# Reshaping a nanobody against a sulfur carrier protein

Our target was the sulfur carrier subunit of molybdopterin synthase from Bacillales. The site was a largely hydrophobic patch of strands, bordered by loops and the C-terminal tail.

Target sequence: MESKIKVLCFADLGEKLGRSLEIPAETDLTAAELRQRVIKLYPQFQSDLQSCLIAVNQEYATGETMVNTGDEIAFIPPVSGG

Starting nanobody: EVQLVESGGGVVQPGGSLRLSCAASGFTVSDRSMYWYRQAAGIERELIASILDYDFTIYVDSVKGRFTISRDNSENTMYLQMNSLRAEDTGLYYCASGDRERVSPRPEGMDYWGQGTLVTVSS

Predicted structure:
Amino acid sequence: MESKIKVLCFADLGEKLGRSLEIPAETDLTAAELRQRVIKLYPQFQSDLQSCLIAVNQEYATGETMVNTGDEIAFIPPVSGG
Amino acid sequence: EVQLVESGGGVVQPGGSLRLSCAASGFTVSDRSMYWYRQAAGIERELIASILDYDFTIYVDSVKGRFTISRDNSENTMYLQMNSLRAEDTGLYYCASGDRERVSPRPEGMDYWGQGTLVTVSS
């Protein structure tokens, strides 16, 4: 059974990657590791993805925050447009 | 033009509740990311809660589970329900709005601020 993490993309990031992604992942990822995995899938948007804030289950997170299957992750760009 | 007016502040005992309102004019509250900040004496304003597209809400650790941000388009008003209040929640509470697509919580990037409403939690 493949485990997936739901990732919501806000503002301009949603236009580029889609508003909601499902990322295949094992357990025991940090938010920073999840970011790098999404960058690997969308390398053309690396700069955008590196600048985003991350929320885990509606709480602002650090790169060290653990992410599990069933969690809701949000990628939040610092500035939309420009 | 654009105006944000906070209300609902007051004096409350620890463990008590308050509901703050942020009435908006000049734009529709659902069209922008909106935020609550607070400022204790001698400290810079700190973000406490955000409400984004599709009413997606995000909280800082210190208030999650106790505070709820919401908005009502029919009243063009954002709310902050504050439960289980503590002495450290004392401060001046501001609502803020950014650009329509702005989601950054940095205070220097906000387009509009309210005047603030004072919350005092006294033991």
């Amino acid at each position: 059974m493949e485990s997936k993490i739901k990732v919501l993309c806000f503002a301009d990031l949603g236009e580029k990657l889609g508003r909601s992604l499902e990322i295949p992942a094992e357990t025991d990822l940090t938010a920073a590791e999840l970011r790098q995995r999404v960058i690997k899938l969308y390398p053309q948007f690396q700069s955008d993805l590196q600048s985003c804030l991350i929320a885990v289950n509606q709480e602002y997170a650090t790169g060290e925050t653990m992410v599990n299957t069933g969690d809701e992750i949000a990628f939040i760009p610092p500035v939309s447009g420009g | 033009e654009v105006q944000l007016v906070e209300s609902g502040g007051g004096v409350v005992q620890p463990g008590g509740s308050l509901r703050l309102s942020c009435a908006a004019s000049g734009f529709t509250v659902s069209d922008r990311s909106m935020y609550w900040y607070r400022q204790a004496a001698g400290i810079e304003r700190e973000l406490i809660a955000s409400i984004l597209d599709y009413d997606f809400t995000i909280y800082v650790d210190s208030v999650k589970g106790r505070f709820t941000i919401s908005r009502d388009n029919s009243e063009n008003t954002m709310y902050l329900q504050m439960n289980s209040l503590r002495a450290e929640d004392t401060g001046l509470y501001y609502c803020a709005s950014g650009d329509r697509e702005r989601v950054s919580p940095r205070p220097e990037g906000m387009d509009y601020w309210g005047q603030g409403t004072l919350v005092t939690v006294s033991s």

Every structure and outcome here was computed, and none was measured. Numbering runs sequentially along each chain and follows no antibody scheme.

At the start, the binder's CDR2 loop lay across the patch, while CDR3 met the tail. Each step began from the best design so far and was compared with it.

## Y59L and V103R

We begin with binder Tyr59 in CDR2, which paired its backbone with target Gln58 and Tyr60, and binder Val103 in CDR3, which touched target Ile76 and Pro77. Leucine and arginine brought a large predicted loss. No reliable complex emerged, perhaps because arginine put charge against a nonpolar surface.

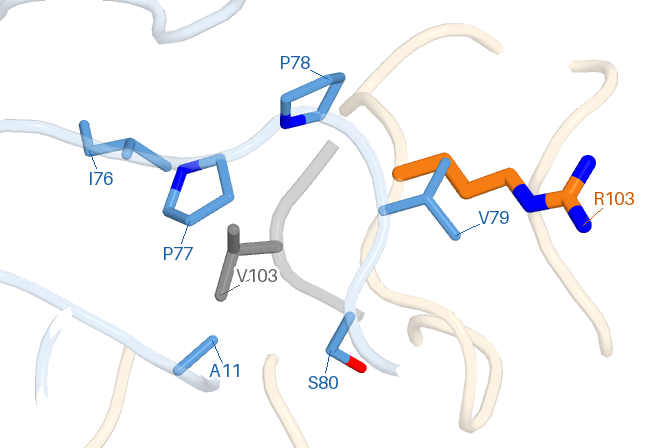
V103R overlaid on the earlier pose, with the old side chain gray, the new one orange, and target residues including Ile76 and Pro77 blue. Only one of the repeated predictions is pictured each time, with dashes for its possible hydrogen bonds; the text counts only contacts that most of the models share.

## I58T and E101R

Binder Ile58 in CDR2 sat among target Ala55, Glu59, Tyr60 and Ile76, while Glu101 in CDR3 had no lasting partner. The modelled interaction got far weaker, leaving no dependable placement. Threonine may have been too small and polar for that hollow.

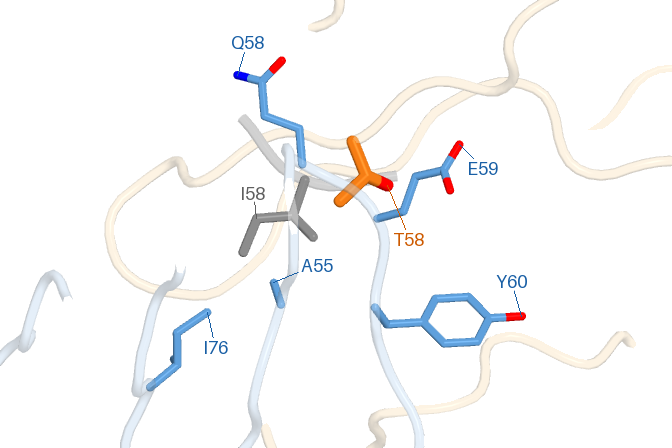
I58T among target Ala55, Tyr60 and Ile76.

## D53E and T57A

In CDR2, Asp53 grazed target Phe10, and Thr57 hydrogen-bonded to target Gln58 through both backbone and side chain. This step was predicted to improve binding, and both replacements were kept.

Binder Glu53 now lay against target Phe10, bonded to the backbone of Ala11 and formed a salt bridge with Arg19. Binder Ala57 kept just its backbone bond. Glutamate's extra carbon probably supplied useful reach, though neither replacement was tried alone.

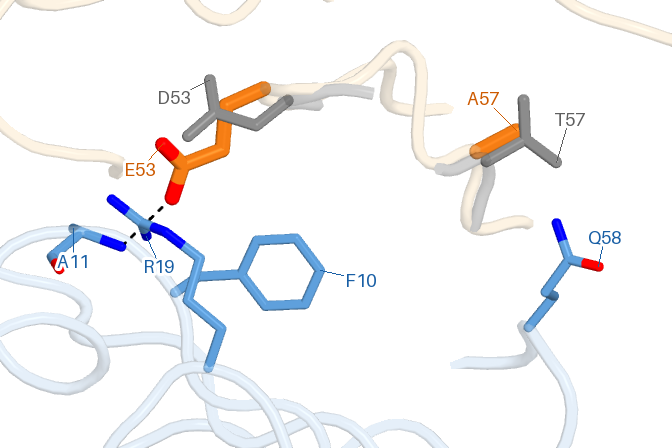
D53E and T57A with target Phe10, Ala11, Arg19 and Gln58.

## V29I and V103L

Val29 in CDR1 had no regular contact. Binder Val103 touched target Ile76 and Pro77, and by now paired backbones with Val79. The result was a predicted gain, and both replacements were carried forward.

Binder Ile29 remained unengaged, while Leu103 kept the packing and moved its backbone bond to target Pro78. Binder Glu101 and Ser104 gained backbone bonds to target Ser80 and Pro78, respectively, although packing against target Phe10 and Val79 diminished elsewhere. The pair may have aligned CDR3 better with the tail.

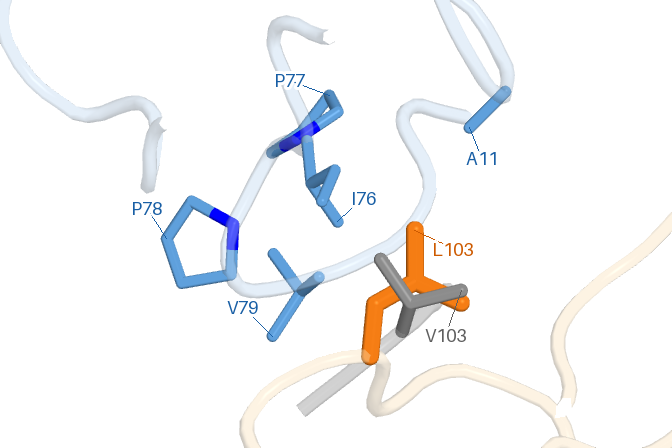
V103L beside target Ile76, Pro77, Pro78 and Val79.

## F56V and Y59W

Phe56 in CDR2 spanned target Leu8, Phe10, Gln58 and Ala74, while binder Tyr59 paired with the backbone of target Gln58 and Tyr60. The replacements were predicted to impair binding severely. Binder Trp59 preserved the pairing, but Val56 reached only target Phe10, suggesting that the missing ring mattered.

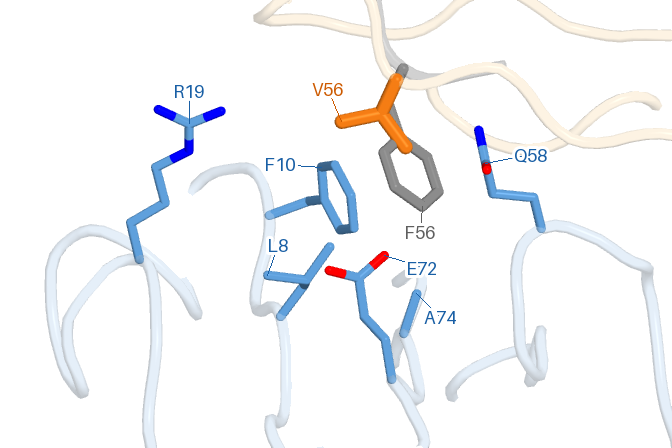
F56V with target Leu8, Phe10, Gln58 and Ala74.

## F56N and L103F

Here binder Phe56, over that same patch, became asparagine, and Leu103, against target Ile76 and Pro77, became phenylalanine. A large predicted loss followed, with no convincing complex. A polar amide may have suited the patch poorly, or the new ring may have crowded the tail.

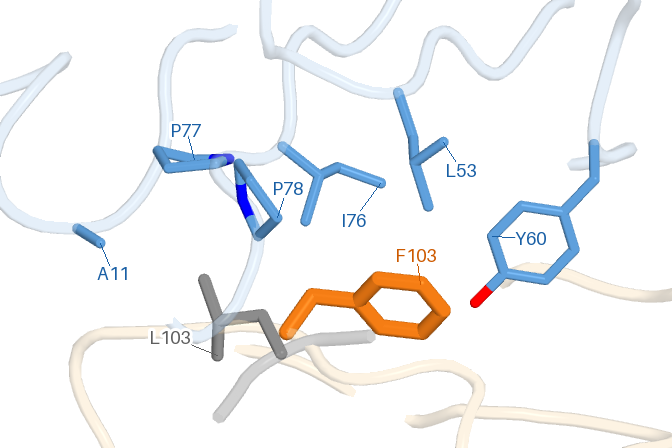
L103F near target Ile76, Pro77 and Pro78.

## D31S and E101D

Asp31 in CDR1 had no consistent partner, and binder Glu101 paired backbones with target Ser80. Predicted binding was essentially unchanged, and neither replacement was kept. Binder Ser31 stayed unengaged, while Asp101 retained the pairing and added another bond to that serine. A backbone contact plausibly cared little about side-chain length.

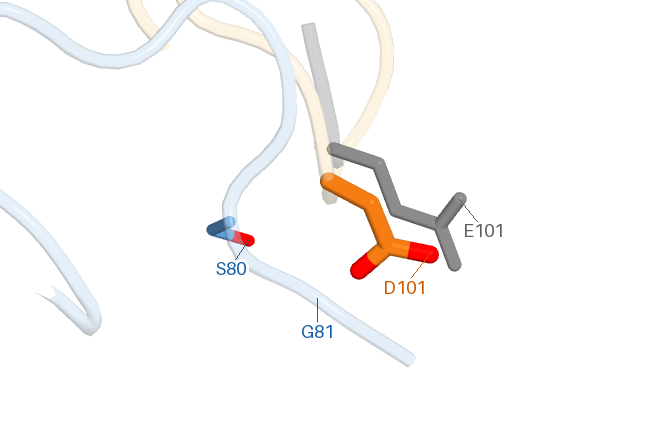
E101D beside target Ser80 and Gly81.

## I58L and S104T

Binder Ile58 occupied the hollow between target Tyr60 and Ile76, and Ser104 in CDR3 touched target Pro78 and bonded to its backbone. The modelled interaction got weaker. Binder Leu58 gained target Gln58 but lost Glu59 and Ile76, and binder Thr104 lost the backbone bond. Even conservative replacements seemed to disturb the fit.

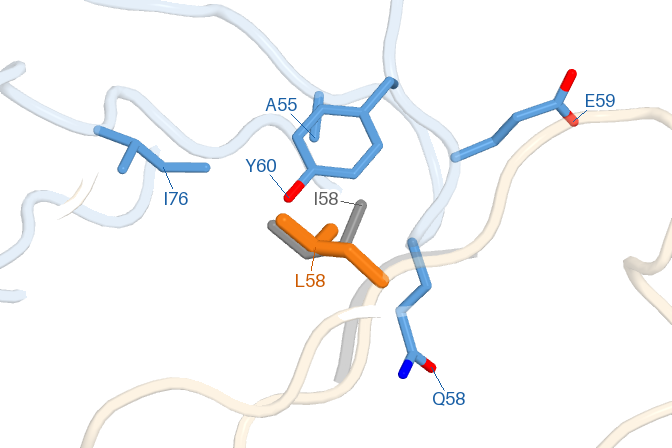
I58L among target Ala55, Gln58, Tyr60 and Ile76.

## S50D and L103T

Ser50 in CDR2 touched and hydrogen-bonded to target Tyr60, while binder Leu103 rested on target Ile76 and Pro77. The predicted loss was large. Binder Asp50 kept serine's contacts, but Thr103 gave up its packing and bonded to the backbone of target Pro77 instead of Pro78. Lost hydrophobic contact or a partly buried charge could have been responsible.

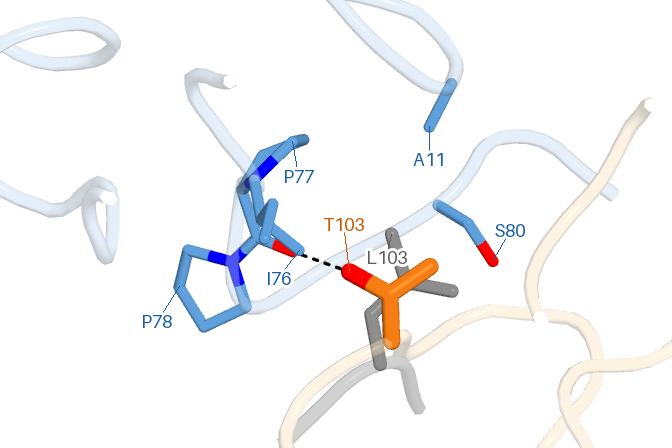
L103T with target Ile76, Pro77 and Pro78.

## Y54R and A57Y

In CDR2, Tyr54 leaned on and hydrogen-bonded to target Arg19, and the backbone of binder Ala57 bonded to target Gln58. This pair was predicted to impair binding. Binder Tyr57 kept its bond, and Arg54 reached the backbone of target Cys9 but sat close to Arg19. Repulsion between the arginines may have contributed, along with packing lost elsewhere in CDR2.

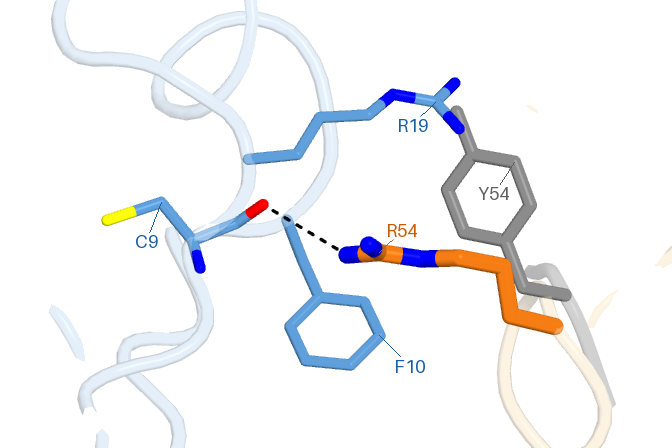
Y54R with target Cys9, Phe10 and Arg19.

## Y54H and S104R

Binder Tyr54 lay against target Arg19, and binder Ser104 against target Pro78. With histidine and arginine there, the modelled interaction got much weaker. Binder His54 kept a hydrogen bond but lost its packing. Binder Arg104 reached target Ser51 and Leu53 but lost the backbone bond to Pro78. The new contacts apparently could not make up for the old.

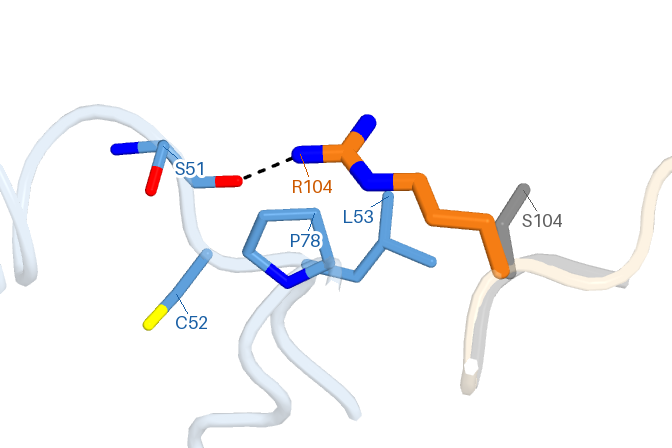
S104R near target Ser51, Leu53 and Pro78.

## R100S and S104G

In CDR3, Arg100 only brushed target Ser80, while binder Ser104 paired with target Pro78. The step gave a predicted loss. Binder Ser100 had no lasting contact, Gly104 had only glancing ones, and neighbouring Leu103 also lost its bond to target Pro78. Glycine's flexibility may have loosened the loop.

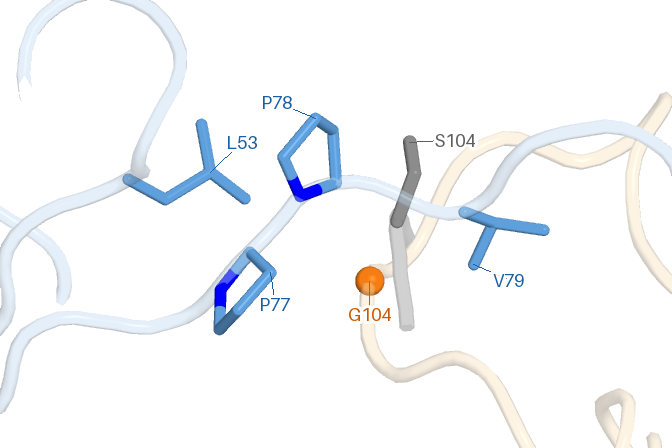
S104G with target Leu53, Pro78 and Val79.

## F56L and I58Y

Binder Phe56 covered target Leu8 and Phe10, and binder Ile58 nestled against target Ala55 and Ile76. Replacing both was predicted to impair binding greatly, and no trustworthy arrangement remained. Leucine may have covered too little, while tyrosine needed too much room.

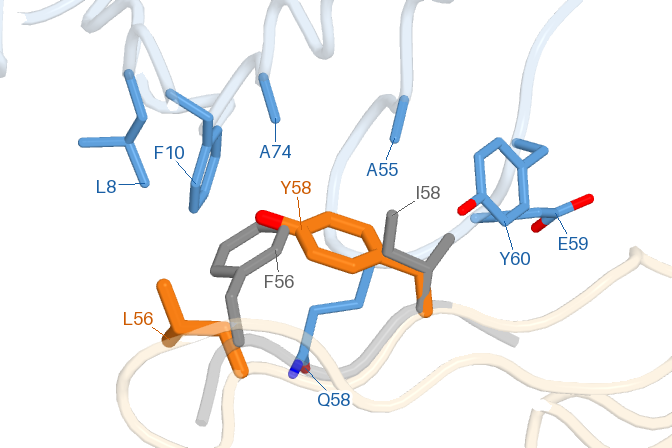
I58Y and F56L with target Leu8, Phe10, Ala55 and Tyr60.

## I58D and E101V

Binder Ile58, beside target Glu59 and Tyr60, became aspartate, and binder Glu101, paired with target Ser80, became valine. The modelled interaction got far weaker, and the binder's placement became uncertain. Burying an acid beside target Glu59 was probably costly.

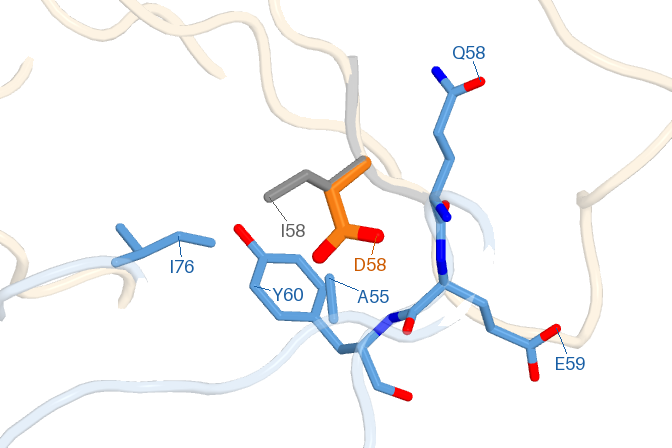
I58D overlaid on the earlier pose, near target Glu59, Tyr60 and Ile76.

## Y54E and I58F

Binder Tyr54 met target Arg19, and binder Ile58 filled its hollow by target Tyr60. The outcome was a large predicted loss. Yet binder Glu54 formed a salt bridge with target Arg19, and binder Phe58 extended to target Phe10 and Ala74. Notice, though, that binder Phe56 lost target Gln58 and Ala74, so the new ring may have displaced its neighbour.

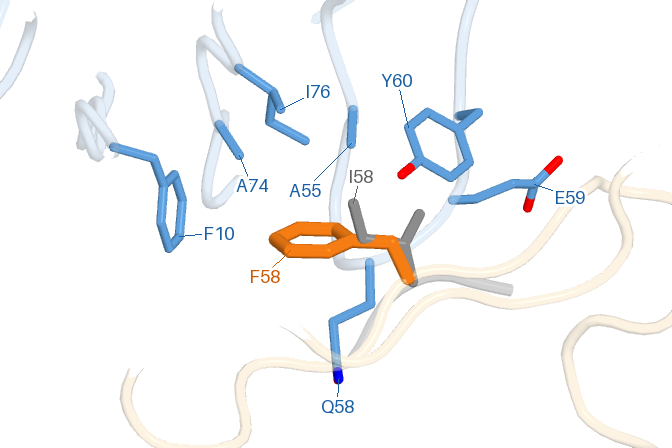
I58F among target Phe10, Gln58, Tyr60 and Ala74.

## S50Y and R102M

Binder Ser50 bonded to target Tyr60, while Arg102 in CDR3 skimmed target Pro78 and Val79. These replacements were predicted to impair binding sharply. No credible complex formed in the model, possibly because tyrosine could not fit where serine had.

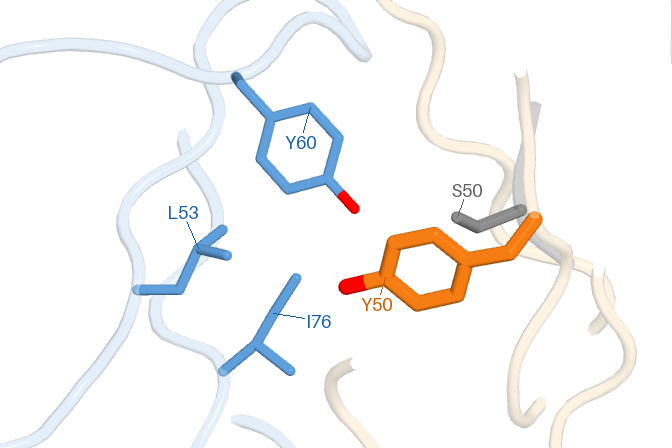
S50Y near target Leu53, Tyr60 and Ile76.

## D99S and R102S

In CDR3, Asp99 had no steady partner, and Arg102 made only passing contact with target Pro78 and Val79. The modelled interaction got stronger, and both serines were kept. Binder Ser102 bonded to the backbone of target Pro78, although binder Leu103 lost its packing against target Pro77. A short hydroxyl side chain may have suited the tail, but binder Ser99, still without contacts, could have helped indirectly.

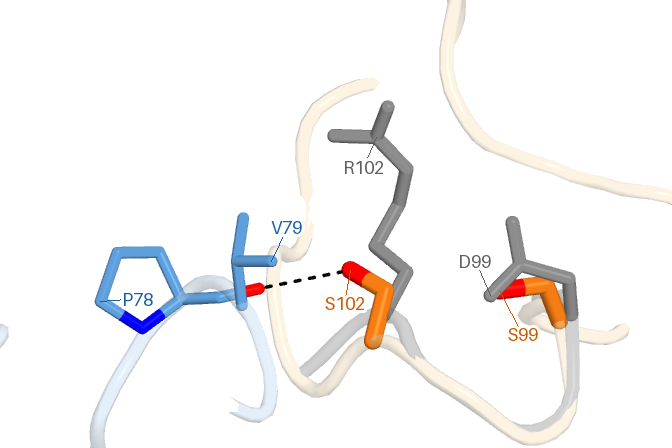
R102S and D99S with target Pro78 and Val79.

## E101T and P105Y

Binder Glu101 paired backbones with target Ser80, and Pro105 in CDR3 touched target Leu53 and Tyr60. A predicted loss resulted. Both new residues kept the same partners, so the contacts did not explain it.

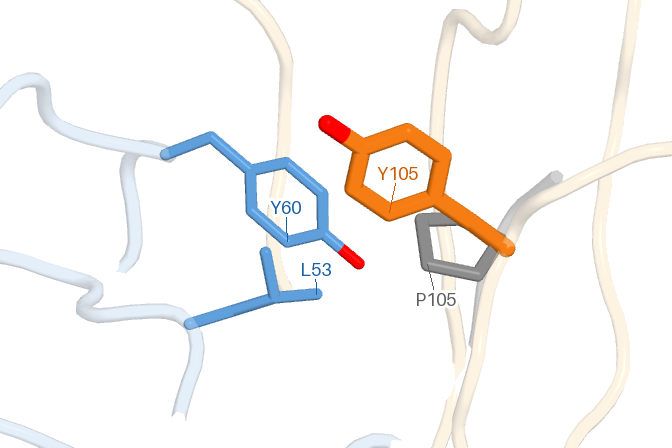
P105Y beside target Leu53 and Tyr60.

## Y54D and I58D

Aspartates replaced binder Tyr54, against target Arg19, and binder Ile58, among target Ala55, Glu59, Tyr60 and Ile76. The predicted loss was large, with no well-defined complex. Charge in that mostly nonpolar hollow was again a likely cause.

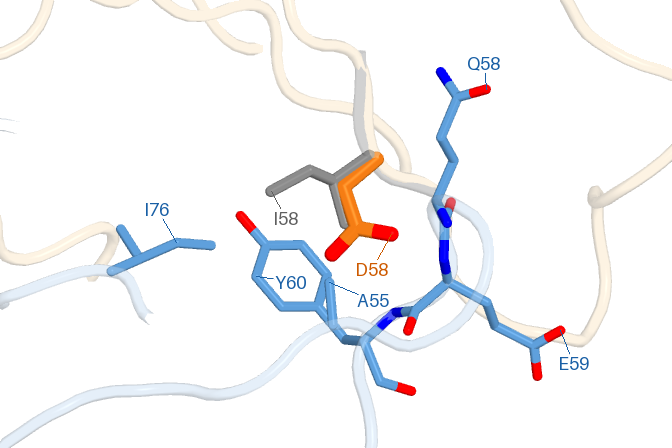
I58D overlaid on the earlier pose, with target Ala55, Glu59 and Ile76.

## What this target wants from a binder

The best design overall carried V29I, D53E, T57A, D99S, R102S and V103L. It showed a large predicted gain over the start, with moderate confidence in the modelled interface.

Its sequence: EVQLVESGGGVVQPGGSLRLSCAASGFTISDRSMYWYRQAAGIERELIASILEYDFAIYVDSVKGRFTISRDNSENTMYLQMNSLRAEDTGLYYCASGSRESLSPRPEGMDYWGQGTLVTVSS

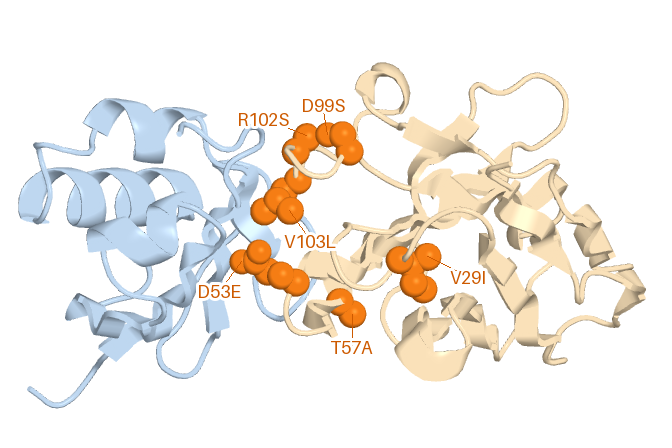
The whole final complex, with the target pale blue, the binder pale orange and the changed side chains as orange spheres.

Because replacements came in pairs, the preferences at single positions remain inferences. In CDR2, the predictions favored Phe56 and Ile58 on the hydrophobic patch, with Tyr59 providing backbone pairing. They also favored a small, neutral Ser50 against target Tyr60, and the reach of binder Glu53 and the ring of Tyr54 at target Arg19.

In CDR3, they favored an aliphatic Leu103 between small, polar Ser102 and Ser104, followed by Pro105, with hydrogen bonds along the backbone of the target's tail.

They argued against shrinking binder Phe56, reshaping or charging Ile58, placing positive charge beside target Arg19, and adding bulk that won new contacts at the expense of established ones.